# Side-chain swaps in a minibinder against the LeuA allosteric domain

The target was the allosteric (dimerisation) domain of a bacterial 2-isopropylmalate synthase, LeuA.

Target sequence: MPERPVIVHVQESLEGGDVRVTVTLSWEDEEFSGQAVGGTGDSTLPRLVGEATLHAIEKVAHDAITLDLSAVATQELGDVRIALAQVDITNLSERFVGSAVIRDDDPSLATVRAVLDALNRRISLLDS

Starting minibinder: SEEEELTRLIKEAHAAAMKVMGEFGRLSDAGLLSPEEDQAYRAEFKRKHRRFLEVKAARKALQQ

The two are predicted to dock like this:
């Protein structure tokens, strides 16, 4: 069965005029953290969450994979809300889309899950 | 130089690992892999990736 990283936590903090997001993943009993920082004044949080997630995944891969977040979105599908992420693996020229249902009014966690969903089959190659 | 040779080996090992990942991914997405082929691709990627990490570590040790 494919294995995927476990989400340890998503942290969001205000640091002066900036928002800092830290995503921590656990993979094979080791933790990997990625960060993203953005300015205030618009709704940038989902993008920062997705970028921080990609940075954590790049560390899981020991920087073998270069990732770019080309889009994030939230959509309604019937009576549920869904987080969507579009991710590029730039050194393979590949693009993927992933999704996750937003639960407990927690779109940040769903965004992390959507990014992982997009990359699941490629991440599973990184197991020992 | 030894450092230049290790840099070349790092690039080669990285390219080999990424080639396997790309090929495996495309075939897996298309549903074209038997369980045996899936396992073979995973094993080959692990070997290439481990080599990449080994050569990176060797260069890092030399630079210290």
């Amino acid at each position: 069965m494919p294995e995927r990283p476990v989400i340890v936590h998503v942290q969001e903090s205000l640091e002066g005029g900036d928002v800092r997001v830290t995503v921590t993943l656990s993979w094979e009993d080791e933790e990997f953290s990625g960060q993203a920082v953005g300015g205030t004044g618009d709704s940038t949080l989902p993008r920062l969450v997705g970028e921080a997630t990609l940075h954590a995944i790049e560390k899981v891969a020991h920087d073998a994979i270069t990732l770019d977040l080309s889009a994030v979105a939230t959509q309604e599908l019937g009576d549920v809300r869904i987080a969507l992420a579009q991710v590029d693996i730039t050194n393979l020229s590949e693009r993927f889309v992933g999704s996750a249902v937003i639960r407990d009014d927690d779109p940040s966690l769903a965004t992390v899950r959507a990014v992982l969903d997009a990359l699941n089959r490629r991440i599973s190659l990184l197991d020992s | 130089s030894e450092e230049e040779e290790l840099t070349r080996l790092i690039k080669e090992a990285h390219a080999a690992a990424m080639k396997v990942m790309g090929e495996f991914g495309r075939l897996s997405d298309a549903g074209l892999l038997s369980p045996e082929e899936d396992q073979a691709y995973r094993a080959e990627f692990k070997r290439k990736h481990r080599r990449f990490l080994e050569v990176k570590a060797a260069r890092k040790a030399l630079q210290q």

All structures, and whether each swap helped or hurt binding, were computed predictions that no measurement confirmed.

## Side chains on the two binder helices

Design 1 made the swap F24W in helix 1 and outperformed the start in silico. The starting binder could not be placed reliably on the target, whereas Trp24 settled against target Arg121, Arg122 and Leu125. The larger indole probably offered more surface to the leucine and the long arginine side chains. This design became the reference, the base for further swaps.

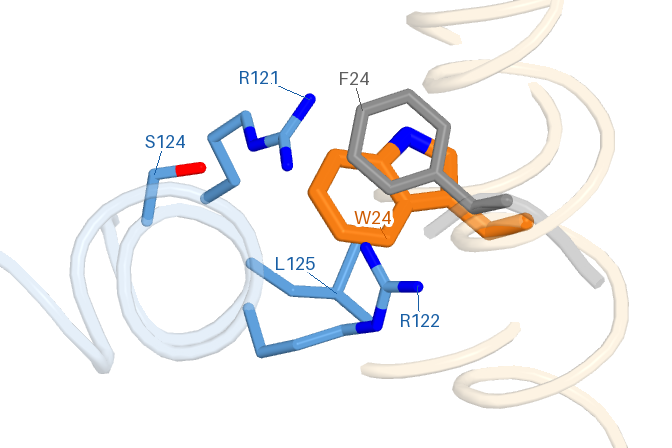
F24W, with the old side chain gray, the new one orange, and target Arg121, Arg122, Ser124 and Leu125 blue. Each close-up shows one of several predicted models, with close polar atoms joined by dashes; a bond that most other predictions lack is treated as absent in the text.

Design 2, R42N in helix 2, was predicted to diminish binding sharply. Binder Arg42 had hydrogen-bonded to the backbone of target Ser124 and rested on Leu125. With asparagine, plausibly too short to reach either, no dependable binding mode remained.

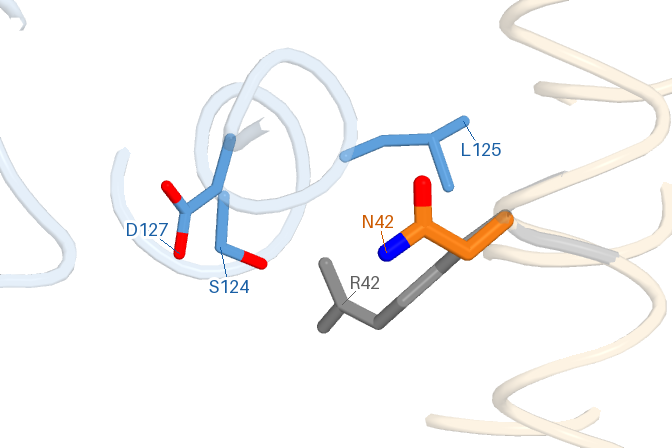
R42N laid onto the reference pose, near target Ser124, Leu125 and Asp127.

Design 3 combined H14Y+D29Y in helix 1 and was a much poorer predicted binder. Binder His14 had touched target Ala64 and hydrogen-bonded to its backbone and to Asn91, while binder Asp29 had formed salt bridges with target Arg121 and Arg122. Added bulk or lost charge could explain why the placement became uncertain.

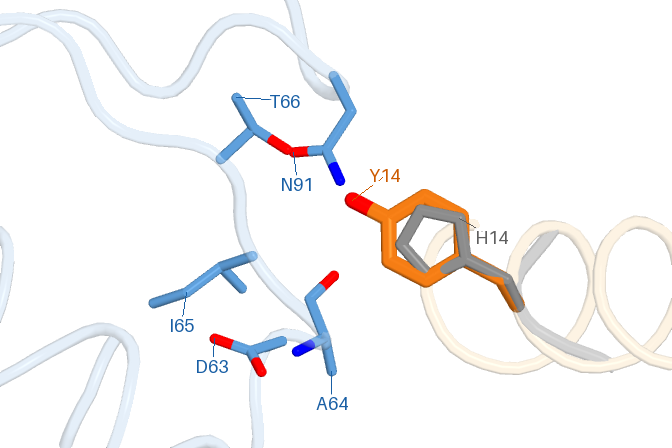
H14Y overlaid on the reference pose, beside target Ala64, Ile65 and Asn91.

With H49Y in helix 2, design 4 underperformed badly in silico. Binder His49 had hydrogen-bonded to the backbone of target Ala61 and leaned on His62. The tyrosine variant gave no trustworthy complex, so its contacts could not explain the loss. The reference still carried only F24W.

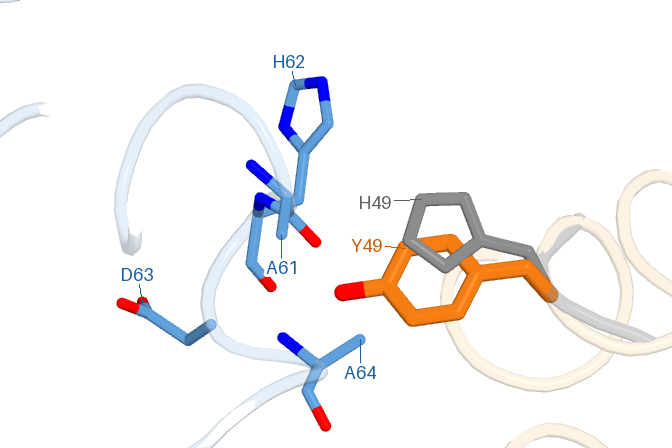
H49Y superimposed on the reference pose, with target Ala61 through Ala64.

Design 5 paired E2R+H14N in helix 1 and was predicted to boost binding greatly. Binder position 2 made no lasting target contact before or after. Asn14 stayed against target Ala64 but gave up the histidine's hydrogen bonds, and binder Met21 gained contact with target Arg122. A smaller residue at 14 may have let the helix seat better, although a charge effect from E2R could not be excluded. Both swaps entered the reference.

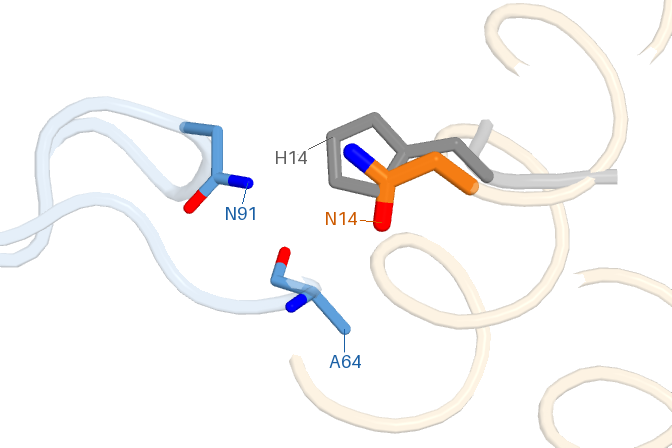
H14N next to target Ala64 and Asn91.

In design 6, N14V, the modelled interaction got much weaker. Binder Asn14 had lain against target Ala64, and with valine the docking became unreliable. Valine is nonpolar, branches close to the backbone and is less suited to helices, any of which might have mattered beside this target loop.

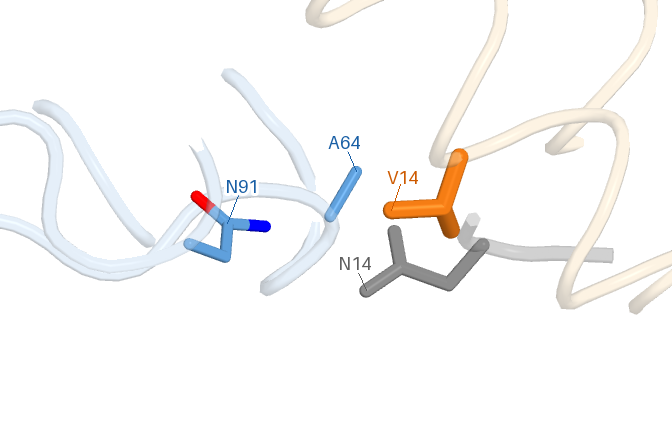
N14V with target Ala64 and Asn91.

## Charged side chains and the target's loops

Design 7, D29T+L53F, was expected to be a far weaker binder. Binder Asp29 had paired with target Arg121 and Arg122, and Leu53 in binder helix 2 had touched target His62. Threonine cannot form salt bridges, and phenylalanine needs more room than leucine. Either could have left the complex as poorly defined as it was.

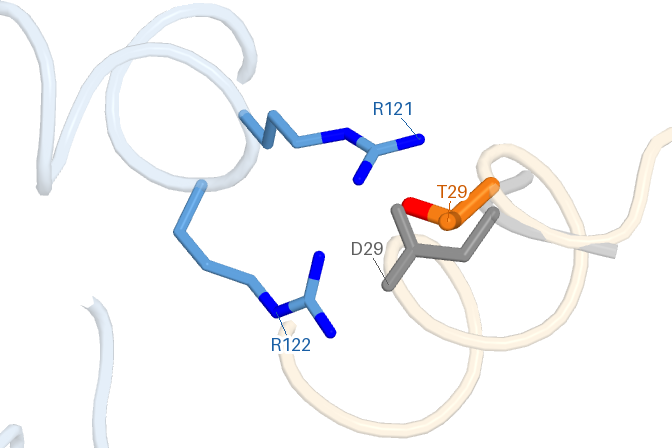
D29T laid onto the reference pose, facing target Arg121 and Arg122.

Design 8 carried D29L+K56L and strongly underperformed in silico, finding no clear placement. Leucine could reproduce neither the salt bridges from binder Asp29 to the target arginines nor the hydrogen bond from binder Lys56, in helix 2, to the backbone of target His62. The cost of each swap could not be separated.

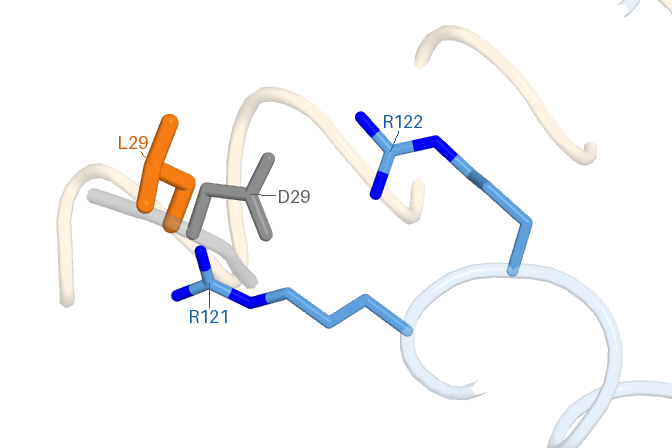
D29L overlaid on the reference pose, by target Arg121 and Arg122.

K46I in helix 2 made design 9 a much poorer predicted binder. Binder Lys46 had lain along Ser128, the target's last residue, and hydrogen-bonded to its backbone. Isoleucine left the binding mode unresolved, perhaps because a short hydrocarbon side chain suited this polar, acidic tail poorly.

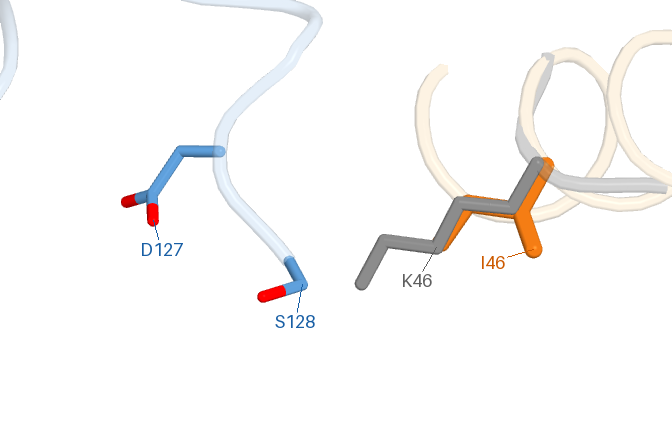
K46I superimposed on the reference pose, near target Asp127 and Ser128.

Design 10, R42Q+F52I in helix 2, was predicted to diminish binding heavily. Binder Arg42 had reached the target's Ser124 backbone and Leu125, while binder Phe52 had covered target Asp63 and Ala64. The variant had no reliable fit. Glutamine's shorter reach and missing charge echoed R42N, but losing the aromatic ring may also have counted.

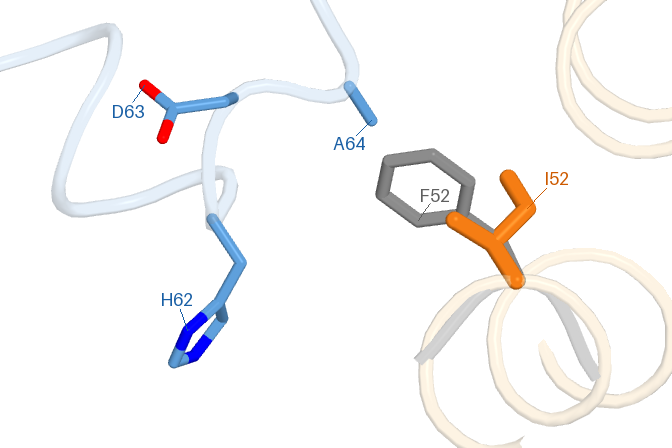
F52I laid onto the reference pose, beside target His62, Asp63 and Ala64.

## The hydrophobic centre and its borders

Design 11 introduced M18L+M21I in helix 1, and the modelled interaction became far weaker. Binder Met18 had nestled against target Ile65, Asn91 and Leu92, and binder Met21 against target Ile65, Leu92, Arg122 and Leu125. Both replacements were hydrophobic, yet the placement turned uncertain, suggesting that at least one site needed methionine's flexible, unbranched shape.

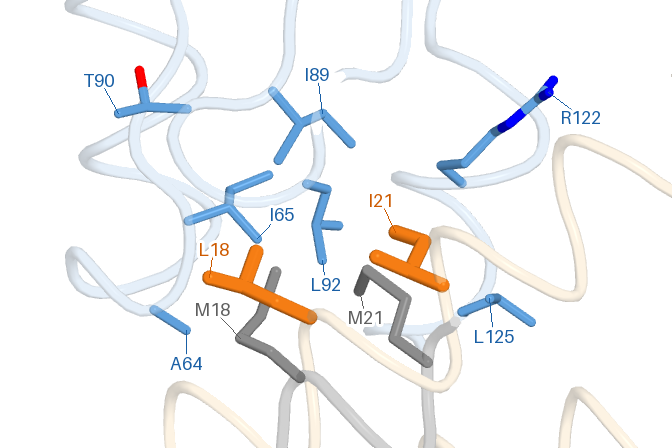
M18L+M21I among target Ile65, Ile89, Leu92, Arg122 and Leu125.

Design 12, M21E, was expected to be a much weaker binder. No convincing arrangement replaced the contacts of binder Met21 with target Ile65, Leu92, Arg122 and Leu125. Burying a carboxylate among the nonpolar residues probably cost more than the nearby arginine could repay.

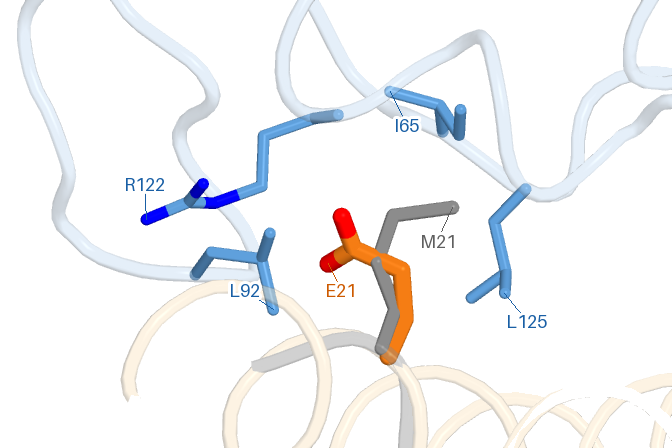
M21E overlaid on the reference pose, amid target Ile65, Leu92, Arg122 and Leu125.

Design 13 applied H49Y to the reference carrying E2R+H14N+F24W and outperformed it in silico. Tyr49 kept the hydrogen bond to the backbone of target Ala61 and added packing against Ala64 and Leu126, plausibly through its longer reach. Binder Ser28 gained a hydrogen bond to target Arg121, binder Lys46 traded target Ser128 for a salt bridge with Asp127, and binder Phe52 shifted from target Asp63 to His62.

H49Y joined the reference. The same swap had been strongly unfavorable in design 4, before E2R+H14N, so its predicted value depended on the rest of the binder. Since binder positions 14 and 49 both met target Ala64, the smaller Asn14 may have made room for tyrosine.

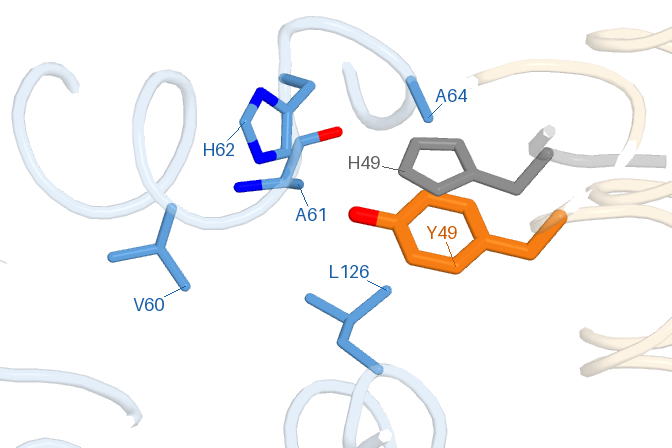
H49Y with target Val60, Ala61, His62, Ala64 and Leu126.

Design 14, N14W+M18L, was a far poorer predicted binder. Binder Asn14 had touched target Ala64, and binder Met18 had met target Ile65, Asn91 and Leu92, but the variant docked ambiguously. Tryptophan may have crowded the Ala64 loop, though M18L, shared with design 11, could also have been responsible.

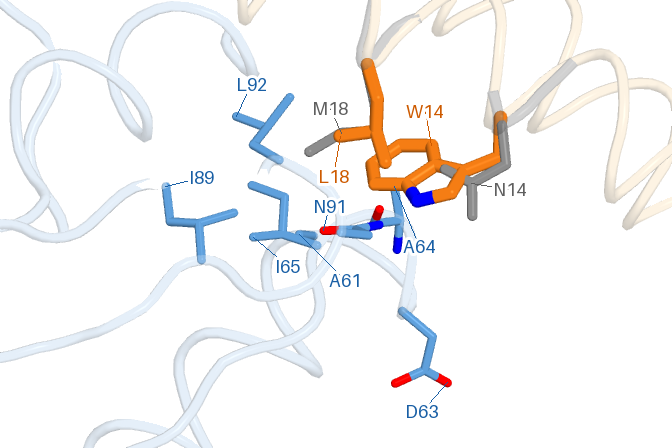
N14W+M18L superimposed on the reference pose, near target Ala64, Ile65, Asn91 and Leu92.

For design 15, M21L+D29E, the modelled interaction weakened greatly. Neither the hydrophobic contacts of binder Met21 nor the salt bridges from binder Asp29 to target Arg121 and Arg122 could be traced in the uncertain complex. Both swaps preserved chemical class, so length and shape apparently mattered at one or both sites.

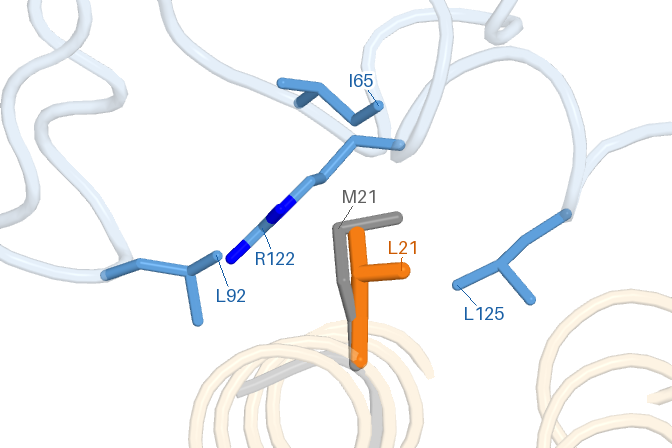
M21L laid onto the reference pose, with target Ile65, Leu92, Arg122 and Leu125.

## Around target His62 and Arg121

Design 16 made L53F alone and underperformed by a wide margin in silico. Binder Leu53 had rested on target His62, and phenylalanine gave no settled placement, possibly because its ring crowded that loop. This also meant that the loss in design 7 could not be pinned on D29T.

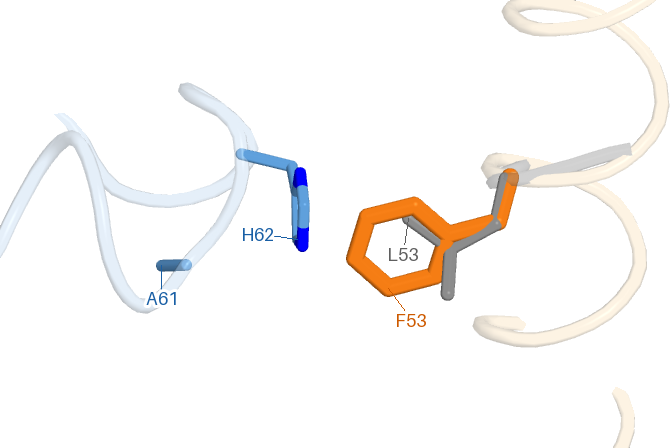
L53F overlaid on the reference pose, next to target Ala61 and His62.

Design 17, S28D+K56N, left predicted binding about unchanged. Binder Asp28 replaced serine's hydrogen bond to target Arg121 with a salt bridge, but binder Asp29 lost its own bridge to that arginine. Asn56 only grazed target His62, whose backbone the lysine had hydrogen-bonded, while binder Arg42 gained hydrogen bonding to the backbone and side chain of target Ser124. Gains and losses may have cancelled, and the swaps were not kept.

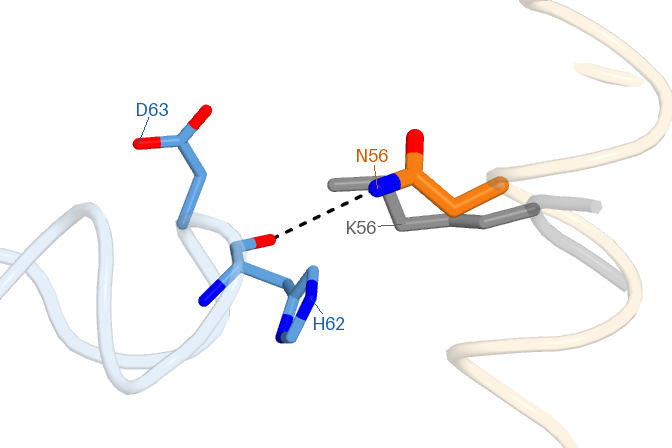
K56N beside target His62 and Asp63.

## The whole interface

The best design was design 13, carrying E2R+H14N+F24W+H49Y. It had a well-defined modelled interface and was expected to be a far stronger binder than the start.

Final sequence: SREEELTRLIKEANAAAMKVMGEWGRLSDAGLLSPEEDQAYRAEFKRKYRRFLEVKAARKALQQ

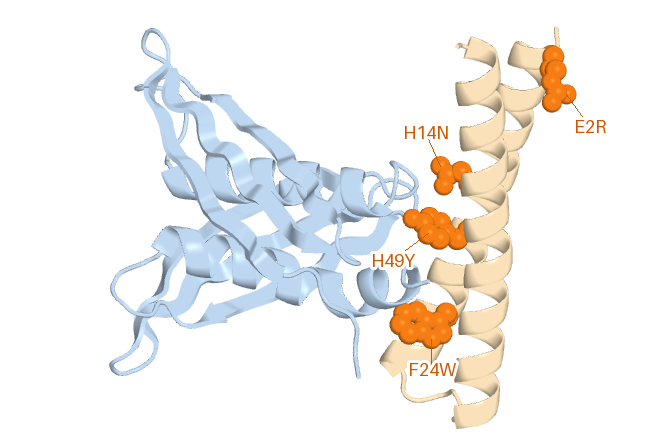
The final complex, with the target pale blue, the binder pale orange and the side chains changed by E2R+H14N+F24W+H49Y as orange spheres.

The predictions favored a hydrophobic centre, with binder Met18 and Met21 over target Ile65 and Leu92, binder Trp24 against target Arg121, Arg122 and Leu125, and binder Phe45, never varied, on target Leu125 and Leu126. Beside target Ala64 they favored a small polar Asn14 and, only with E2R+H14N present, Tyr49. Binder Phe52 and Leu53 covered target His62.

Around that centre, they favored long basic side chains at binder 42 and 46, facing the target's last helix and acidic tail. Binder Ser28 and Asp29 complemented the target's arginines, although Asp29 was never swapped alone, and binder Lys56 was replaceable alongside S28D. The changes they argued against were a charge at 21, valine at 14, a short neutral residue at 42, isoleucine at 46 and phenylalanine at 53. Paired swaps also cautioned, less directly, against large aromatics at 14 and branched substitutes for the two methionines.